# An antibody against the helix-end arginine of a DUF2795 protein

An arginine sat at the end of a helix in the target, a DUF2795 domain-containing protein from Actinomycetota. With a positive charge, several hydrogen-bond donors and a flat face for packing, it was the site's most distinctive residue. Around it lay glutamines, a short strand and two loops. The binder was an antibody Fv.

Target sequence: MRIRFKFHDNAKPGARAEVLDGLPADAERLFPAETDPELAALYVTAVADADGAEALQHLQRSAAVEFAEPEPERRLHLPEELEGD

Starting design: VH: QVQLVQSGAEVKKPGSSVKVSCKASGGTVSNYVISWVRQAPGQGLEWMGGILHIDDLENYAQKFQGRVTITADESTSTAYMELSSLRSEDTAVYYCARDSRDYGETSSSDEGGLDIWGQGTTVTVSS VL: QSALTQPASVSASPGQSITISCTGTSSDIEYSNDVSWYQQHPGKAPKLLIFDVSKRPSGVSHRFSGSKSGNTASLTISGLQAEDEADYYCSSLASVLNQVFGTGTKVTVL

Modelled complex:
Amino acid sequence: MRIRFKFHDNAKPGARAEVLDGLPADAERLFPAETDPELAALYVTAVADADGAEALQHLQRSAAVEFAEPEPERRLHLPEELEGD
Amino acid sequence: QVQLVQSGAEVKKPGSSVKVSCKASGGTVSNYVISWVRQAPGQGLEWMGGILHIDDLENYAQKFQGRVTITADESTSTAYMELSSLRSEDTAVYYCARDSRDYGETSSSDEGGLDIWGQGTTVTVSS
Amino acid sequence: QSALTQPASVSASPGQSITISCTGTSSDIEYSNDVSWYQQHPGKAPKLLIFDVSKRPSGVSHRFSGSKSGNTASLTISGLQAEDEADYYCSSLASVLNQVFGTGTKVTVL
Repeated sequence: MRIRFKFHDNAKPGARAEVLDGLPADAERLFPAETDPELAALYVTAVADADGAEALQHLQRSAAVEFAEPEPERRLHLPEELEGD
Repeated sequence: QVQLVQSGAEVKKPGSSVKVSCKASGGTVSNYVISWVRQAPGQGLEWMGGILHIDDLENYAQKFQGRVTITADESTSTAYMELSSLRSEDTAVYYCARDSRDYGETSSSDEGGLDIWGQGTTVTVSS
Repeated sequence: QSALTQPASVSASPGQSITISCTGTSSDIEYSNDVSWYQQHPGKAPKLLIFDVSKRPSGVSHRFSGSKSGNTASLTISGLQAEDEADYYCSSLASVLNQVFGTGTKVTVL
């Protein structure tokens, strides 16, 4: 499960580190080469699906976090591949 | 039992500022998120912003960014909201409210929501 | 950020059950673990009824229950009583310092 999140702009490095230490996996910039401040401030963490709900709740309860939400799972596009209802 | 007691009603002119206080009686503000919520006459609740003083963190709704400042004073157990450049549409009741989560502790998953509210402060903006 | 959408009013007779909907985006409701509900009587401050989608604070009647499905959260009031006549607001958190309220619902007891 991939989770996107952003720290508040005024969140101090210590508060950010504390949030990251509570996650079950490493986090990284979602757009590492981006220069737009809004896009450059986005992070992603890829956690095991079993840890997804707990990781999401940890981030949403962290005061240093502006938002956290699951990233929609995207697969390689296969035009002929159809899913049932 | 914690109570939030707000400062009294205010009448302001357009272009001025107002600062509302919110004092915790029988508890603290520093370890809790304190939110400010306003309600214009006949309208719904609108979140303005909040503060977690123990972490030096504040955030504001985009609508109020640049006009609102939320602070807290641990020594007096008091939070403040200041709204500048007042207009007639800022006429409202302003509430402070405390989230039940204690960020000085790390243990409880059965806390959440704005469970303690101040009595509200009426601010009237008129010429 | 837009307010969550609620019906403007709902009415029922004493003893009936009502459900109030609260609709937003996936970011507002589906992905939020912290949807709350508040009751407000005229001239009074709001009172917390439900937090974390479905949890009741101590002292809140079991007649109030919360749930969510997709982009819609719901408050159900069973065994409607005269004192339930009030305004009701939902709220969701993108995080603890980033909240939004619903438009509000007036409940009338017939």

All structures and changes in binding here were predicted, not measured. Numbering runs sequentially along each chain, rather than by an antibody scheme. Binder residues carry VH or VL, and unlabelled residues are the target's. Each mutant was built on the best design so far, the working design, and its mutations were kept only if it outranked that design.

## The light-chain loops along the strand

The first mutant was VH E58->L/VL S95->L. VH E58 had made a backbone hydrogen bond to N10, while VL S95 lay against Q60 and E66 and bonded to the backbone of V65 and E66. The predicted effect on binding was strongly unfavorable. No reliable pose emerged. Leucine is bulkier than serine and has no hydroxyl, so it may have disrupted a snug polar spot, though either mutation could have been responsible.

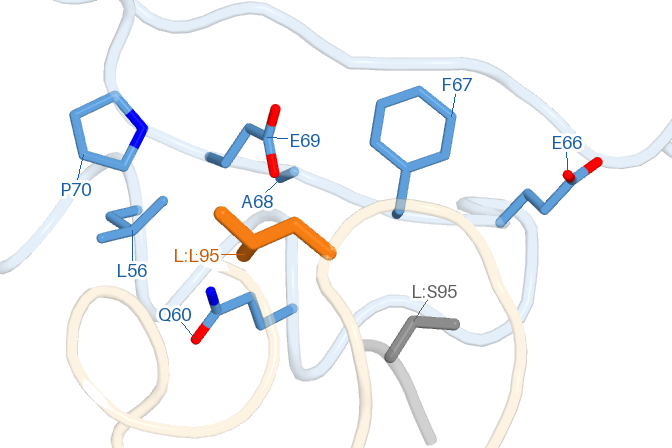
VL S95->L laid onto the earlier design's pose near Q60, E66 and F67, with the old side chain gray, the new one orange and target residues blue. These views use one predicted model apiece and draw its polar contacts as dashes; the text follows the consensus of the predictions, so the two can differ.

In VH T106->F/VL A94->L, the threonine had no lasting target contact and the alanine rested on F67. Predicted binding suffered. VH F106 found no steady partner either, and VL L94 only grazed Q60 and E66 through A68, although VL V96 picked up R61. The leucine may have been too large to settle where a methyl group had fitted.

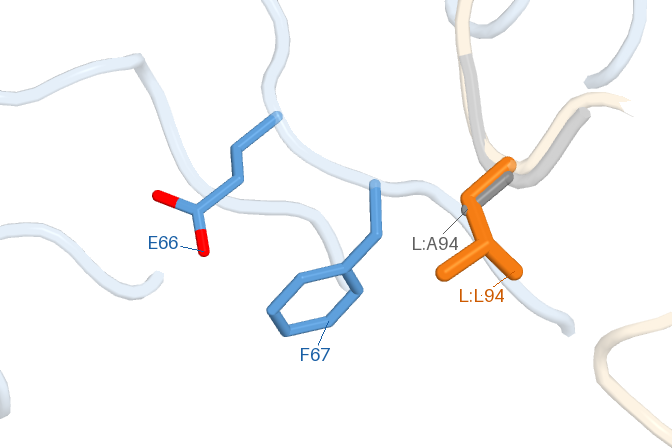
VL A94->L beside E66 and F67.

VH S109->D/VL N98->Y replaced a serine that brushed R61 and an asparagine that bonded to the E66 backbone. In silico, affinity fell. The complex could not be placed with confidence. Losing an amide suited to the strand's backbone was one plausible cause.

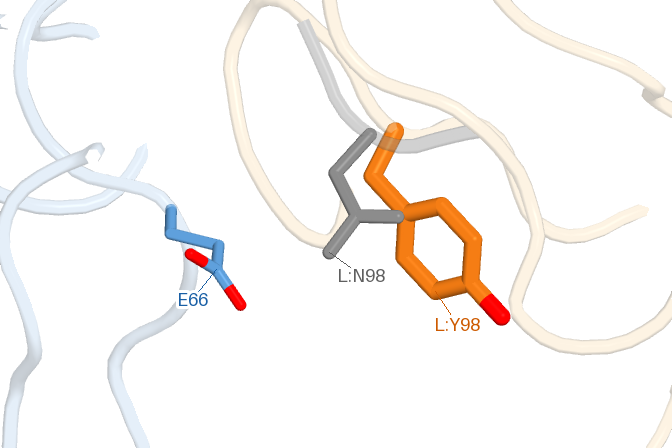
VL N98->Y beside E66.

Next came VH V33->I/VL Y31->S. The valine had no steady contact, whereas the tyrosine covered E69 and P70 and bonded to Q60 through its backbone. This mutant was expected to bind more weakly than the working design. Its pose was uncertain, but aromatic rings pack well against proline, and serine could hardly have covered the same surface.

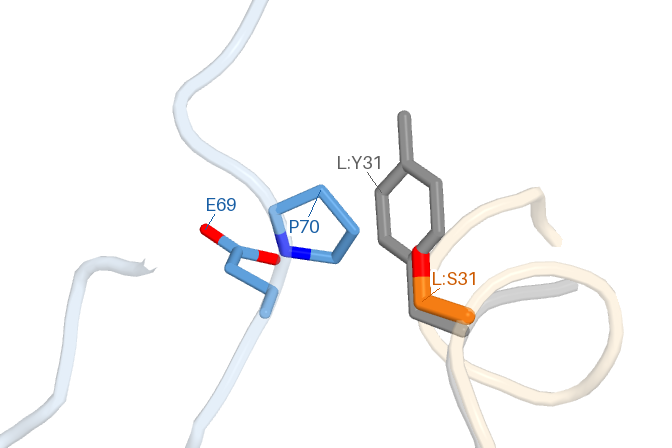
VL Y31->S near E69 and P70.

VL Y31->T/VL S32->H changed the same tyrosine along with its neighbor, which had skimmed Q60. The computed verdict was much worse binding. Again there was no trustworthy pose. The missing ring was a shared suspect, and the histidine may have added trouble of its own.

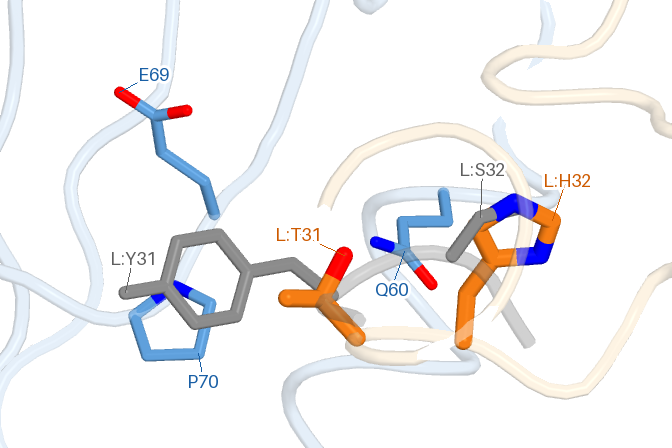
VL Y31->T/VL S32->H near Q60, E69 and P70.

VH D56->G/VL A94->T altered an aspartate at the fringe of N10 and K12, plus the alanine on F67. The pair appeared to impair binding in the model. VH G56 just reached N10, and VL T94 made only glancing contacts around F67. R61 gained a salt bridge from VL D34 and packing from VL V96, evidently not enough to compensate. Even threonine may have been too big for the alanine's place.

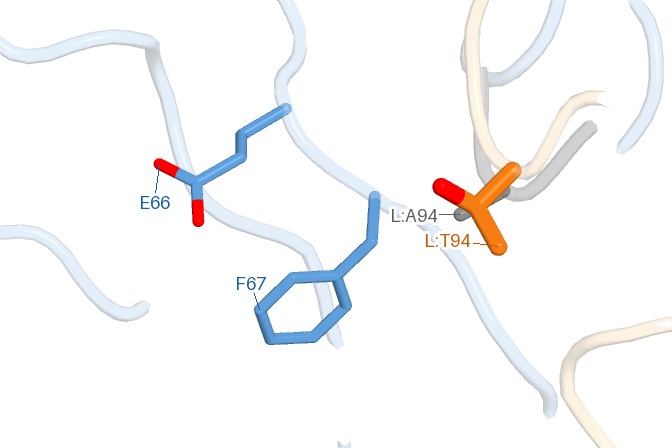
VL A94->T beside E66 and F67.

## The H8 and A63 loops and the neighboring helix

In VH L57->I/VL N33->E, the leucine had lain across N10, A11, A63 and A64, and the asparagine had bonded to Q60 through both backbone and side chain. The predicted effect was favorable, and this became the working design. VH I57 traded N10 for H8 and kept the alanines. VL E33 held the backbone bond to Q60 and reached along the helix to L56 and Q57, while VL V96 gained R61. A better nonpolar fit, a longer reach or both may have helped.

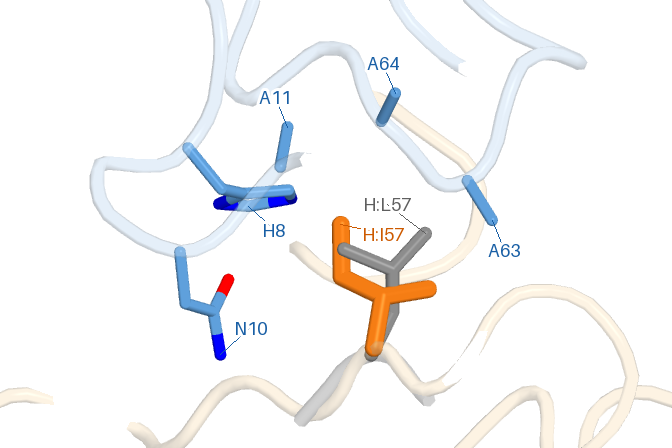
VH L57->I among H8, N10, A11, A63 and A64.

VH I57->N/VL S27->Y changed that isoleucine, which spanned both target loops, and a serine hydrogen-bonded to E69. Modelled binding declined. VH N57 retained only A63 and A64. VL Y27 leaned on E69 without the bond, and VL Y31 lost its own contact there. A polar amide probably suited the alanine-rich patch poorly, and the added ring may have competed with its neighbor.

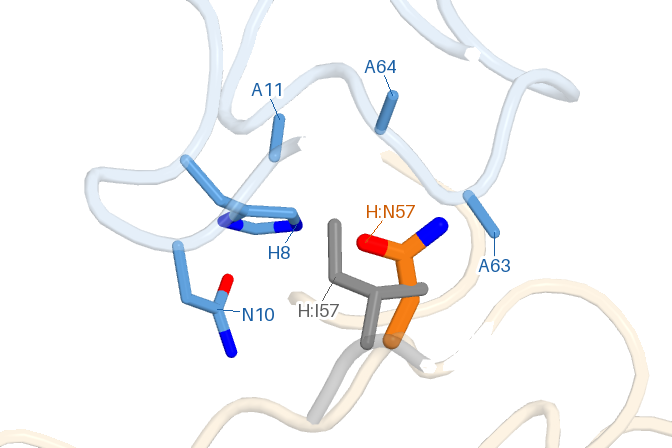
VH I57->N among H8, N10, A11, A63 and A64.

VH Y103->M/VL A94->V involved a tyrosine that packed against R61 and bonded to its backbone, and the alanine on F67. Computed affinity dropped sharply. VH M103 scarcely reached R61. VL V94 still met F67, but VL E33 lost its hold on L56, Q57 and Q60. Extra bulk at VL 94 may have nudged the light chain away from the helix, though the methionine's share was unknown.

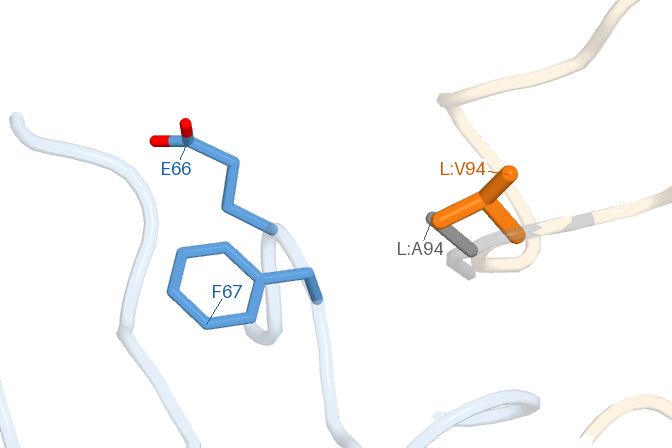
VL A94->V beside E66 and F67.

VH I57->S/VL A94->W shrank the residue bridging the target loops and enlarged the one facing F67. Far weaker binding than the working design's was predicted. VH S57 kept only A63, and VL W94 gained no partner beyond F67. Serine presumably left the nonpolar patch uncovered, while tryptophan added bulk to little purpose.

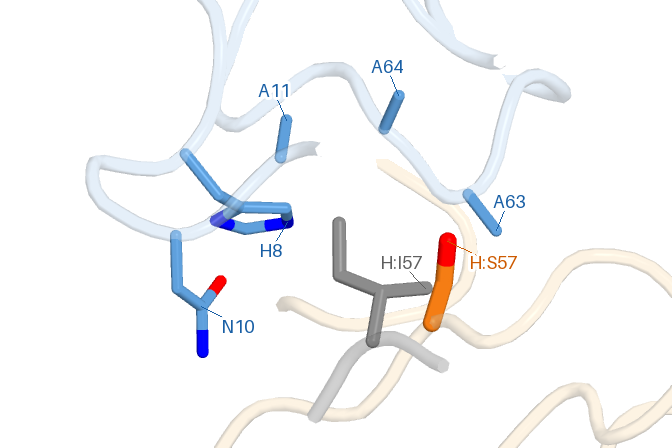
VH I57->S among H8, N10, A11, A63 and A64.

## Around Q60 and R61

VH Y103->S/VH E111->K replaced the tyrosine holding R61 and a glutamate that only brushed it. The modelled verdict was roughly steady binding, so the working design stayed. VH S103 made no stable contact, VH K111 remained peripheral, and VH I57 lost H8. However, VH T106 now packed against R61 and bonded to it through the backbone. The loop seemed able to cover for the tyrosine, which cautioned against blaming the earlier methionine result on the lost ring alone.

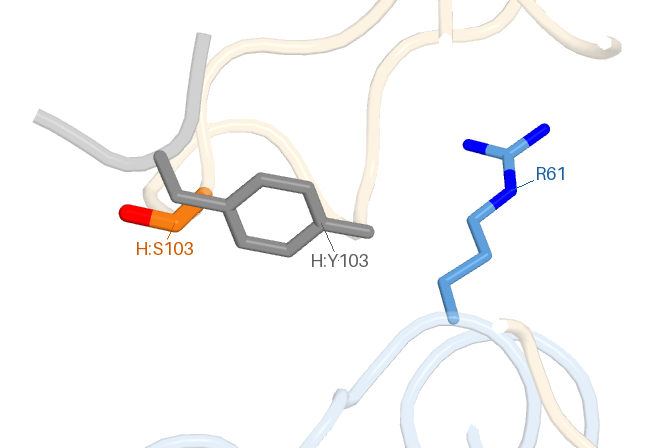
VH Y103->S near R61.

VH D56->I/VL A94->L changed an aspartate at the edge of K12 and, again, the alanine against F67. It appeared to impair predicted binding severely. VH I56 grazed N10 and K12, and VL L94 still lay on F67, so the contacts did not explain the size of the loss. Every enlargement of VL A94 had accompanied a decline, though always alongside another mutation.

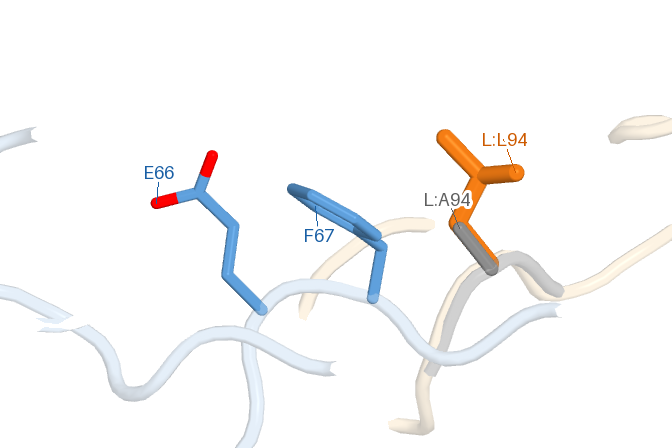
VL A94->L next to E66 and F67.

VH S109->R/VL Y31->L replaced the serine bordering R61 and the tyrosine over E69 and P70. The computed effect was highly unfavorable. No dependable pose was found. An arginine near R61 could have been repelled, but the mutant with aspartate there had also lost its pose, so charge alone was a doubtful explanation. Leucine may also have been a poor substitute for the flat ring.

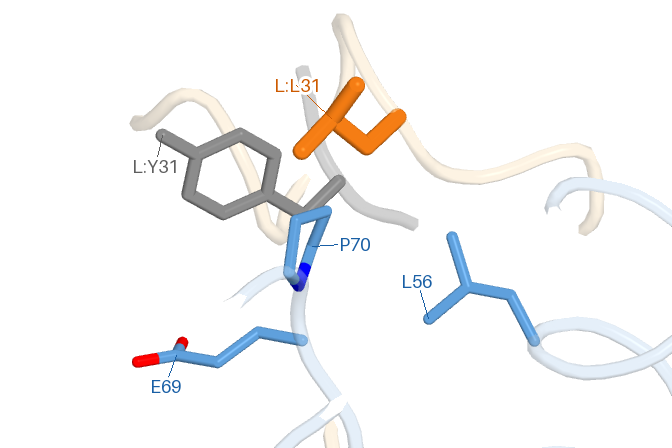
VL Y31->L laid onto the earlier design's pose near L56, E69 and P70.

In VH E58->D/VL D52->T, the glutamate had bonded to N10 through its backbone, and the aspartate had formed a salt bridge with R61. Predicted binding improved, and both mutations joined the working design. VH D58 kept the backbone bond and added a side-chain bond to N10, perhaps because the shorter acid was better placed. VL T52 hydrogen-bonded to R61 instead. With VL D34 also available to the arginine, the lost charge may have been dispensable.

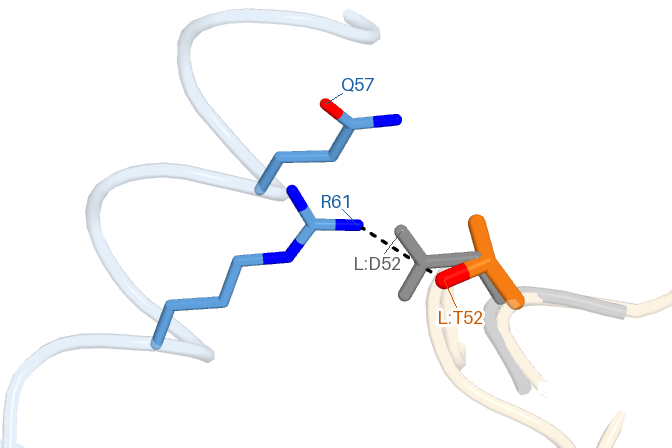
VL D52->T near Q57 and R61.

VL S95->R/VL V96->D changed the middle of CDR-L3. The serine had touched Q60 and bonded to the V65 and E66 backbone. The valine had rested on R61 and A63, bonding backbone to backbone with Q60. In silico, affinity fell steeply. The pose became unreliable. Although both new charges had opposite charges nearby, this close-fitting stretch probably could not accommodate a long arginine or a buried acid.

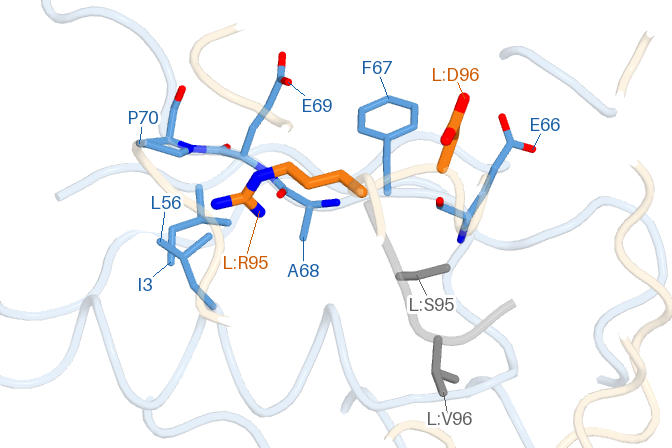
VL S95->R/VL V96->D laid onto the earlier design's pose near L56 and E66 through P70.

VH R101->Y/VL D34->Y replaced two charged neighbors of R61: an arginine pressed against it despite their like charges, and an aspartate salt-bridged to it. This mutant was expected to bind more strongly, and it became the working design. VH Y101 kept the packing without the repulsion. VL Y34 lay across Q57, Q60 and R61, bonding to R61 and the Q57 backbone.

The surroundings shifted too. VL T52 lost its bond to R61, but VH D99 formed a salt bridge with the arginine, VH E111 bonded to it through the backbone, and VL E33 reached A53. Relieved repulsion and broader packing both plausibly contributed.

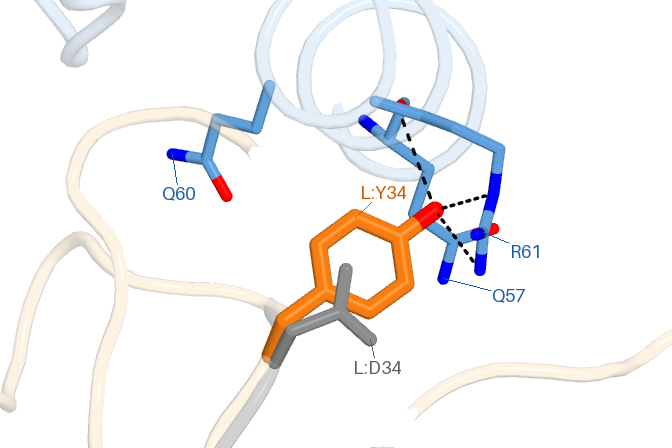
VL D34->Y against Q57, Q60 and R61.

VH L52->F/VL Y34->N changed a leucine on A63 and the tyrosine spanning Q57, Q60 and R61. The predicted verdict was much weaker binding. VH F52 still met A63 and VH D55 gained A15, but VL N34 managed only a bond to Q60. VH Y103 lost its packing on R61, and VL E33 lost A53 and a bond to Q57. The ring at VL 34 may have supported its neighbors, although the phenylalanine could also have disturbed the fit.

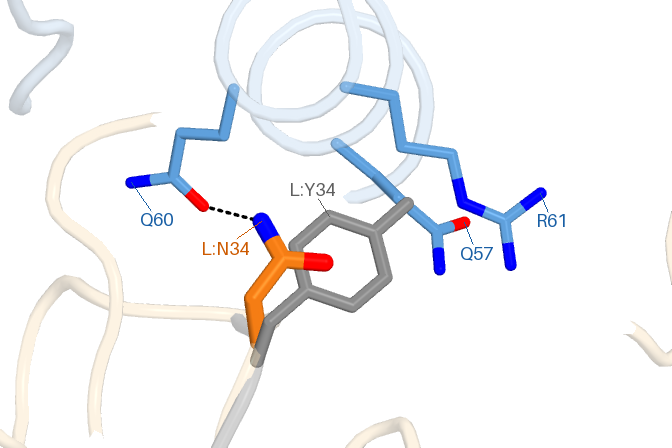
VL Y34->N near Q57, Q60 and R61.

VL Y31->S/VL E33->H replaced the tyrosine over E69 and P70 and the glutamate that ran along A53, L56 and Q57, bonding to Q57 and Q60. The pair appeared to weaken modelled binding. VL H33 reproduced the glutamate's contacts, and VL S31 kept E69 and the backbone bond to Q60 but lost P70. That pointed toward the missing ring, without excluding a cost from the histidine.

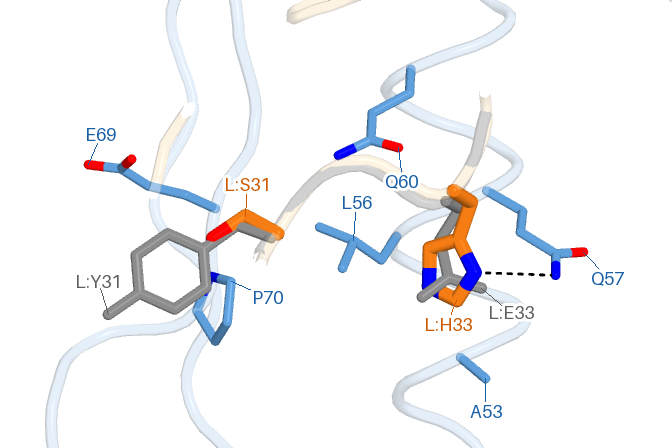
VL Y31->S/VL E33->H near A53, L56, Q57, Q60, E69 and P70.

## The whole interface

The best design combined VH L57->I/VH E58->D/VH R101->Y with VL N33->E/VL D34->Y/VL D52->T. Its predicted binding was far better than the starting design's, and its interface was modelled with confidence.

Final design: VH: QVQLVQSGAEVKKPGSSVKVSCKASGGTVSNYVISWVRQAPGQGLEWMGGILHIDDIDNYAQKFQGRVTITADESTSTAYMELSSLRSEDTAVYYCARDSYDYGETSSSDEGGLDIWGQGTTVTVSS VL: QSALTQPASVSASPGQSITISCTGTSSDIEYSEYVSWYQQHPGKAPKLLIFTVSKRPSGVSHRFSGSKSGNTASLTISGLQAEDEADYYCSSLASVLNQVFGTGTKVTVL

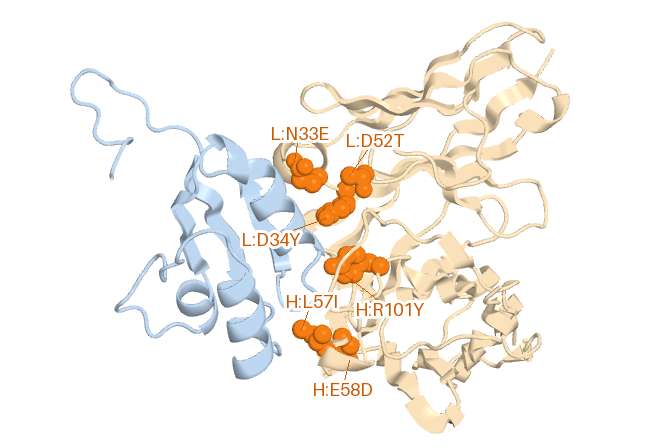
The final complex, with the target pale blue, the binder pale orange and the side chains that differ from the start as orange spheres.

Because mutations came in pairs, the preferences at single positions remained inferences. Around Q60 and R61, the predictions favored tyrosines at VL 34 and VH 101, an acid at VH 99 to balance the arginine, and a longer polar residue at VL 33 to follow the helix. VH Y103 also held R61 but seemed replaceable.

Along the strand, they favored an aromatic ring at VL 31 over P70, and small or hydrogen-bonding residues at VL S27, VL A94, VL S95 and VL N98. The target's loops were best served by nonpolar VH I57 and VL V96, with a short acid at VH 58 for N10. The predictions argued against an arginine pressed against R61, polar residues at VH 57, loss of the VL 31 or VL 34 rings, and added bulk or charge in the middle of CDR-L3.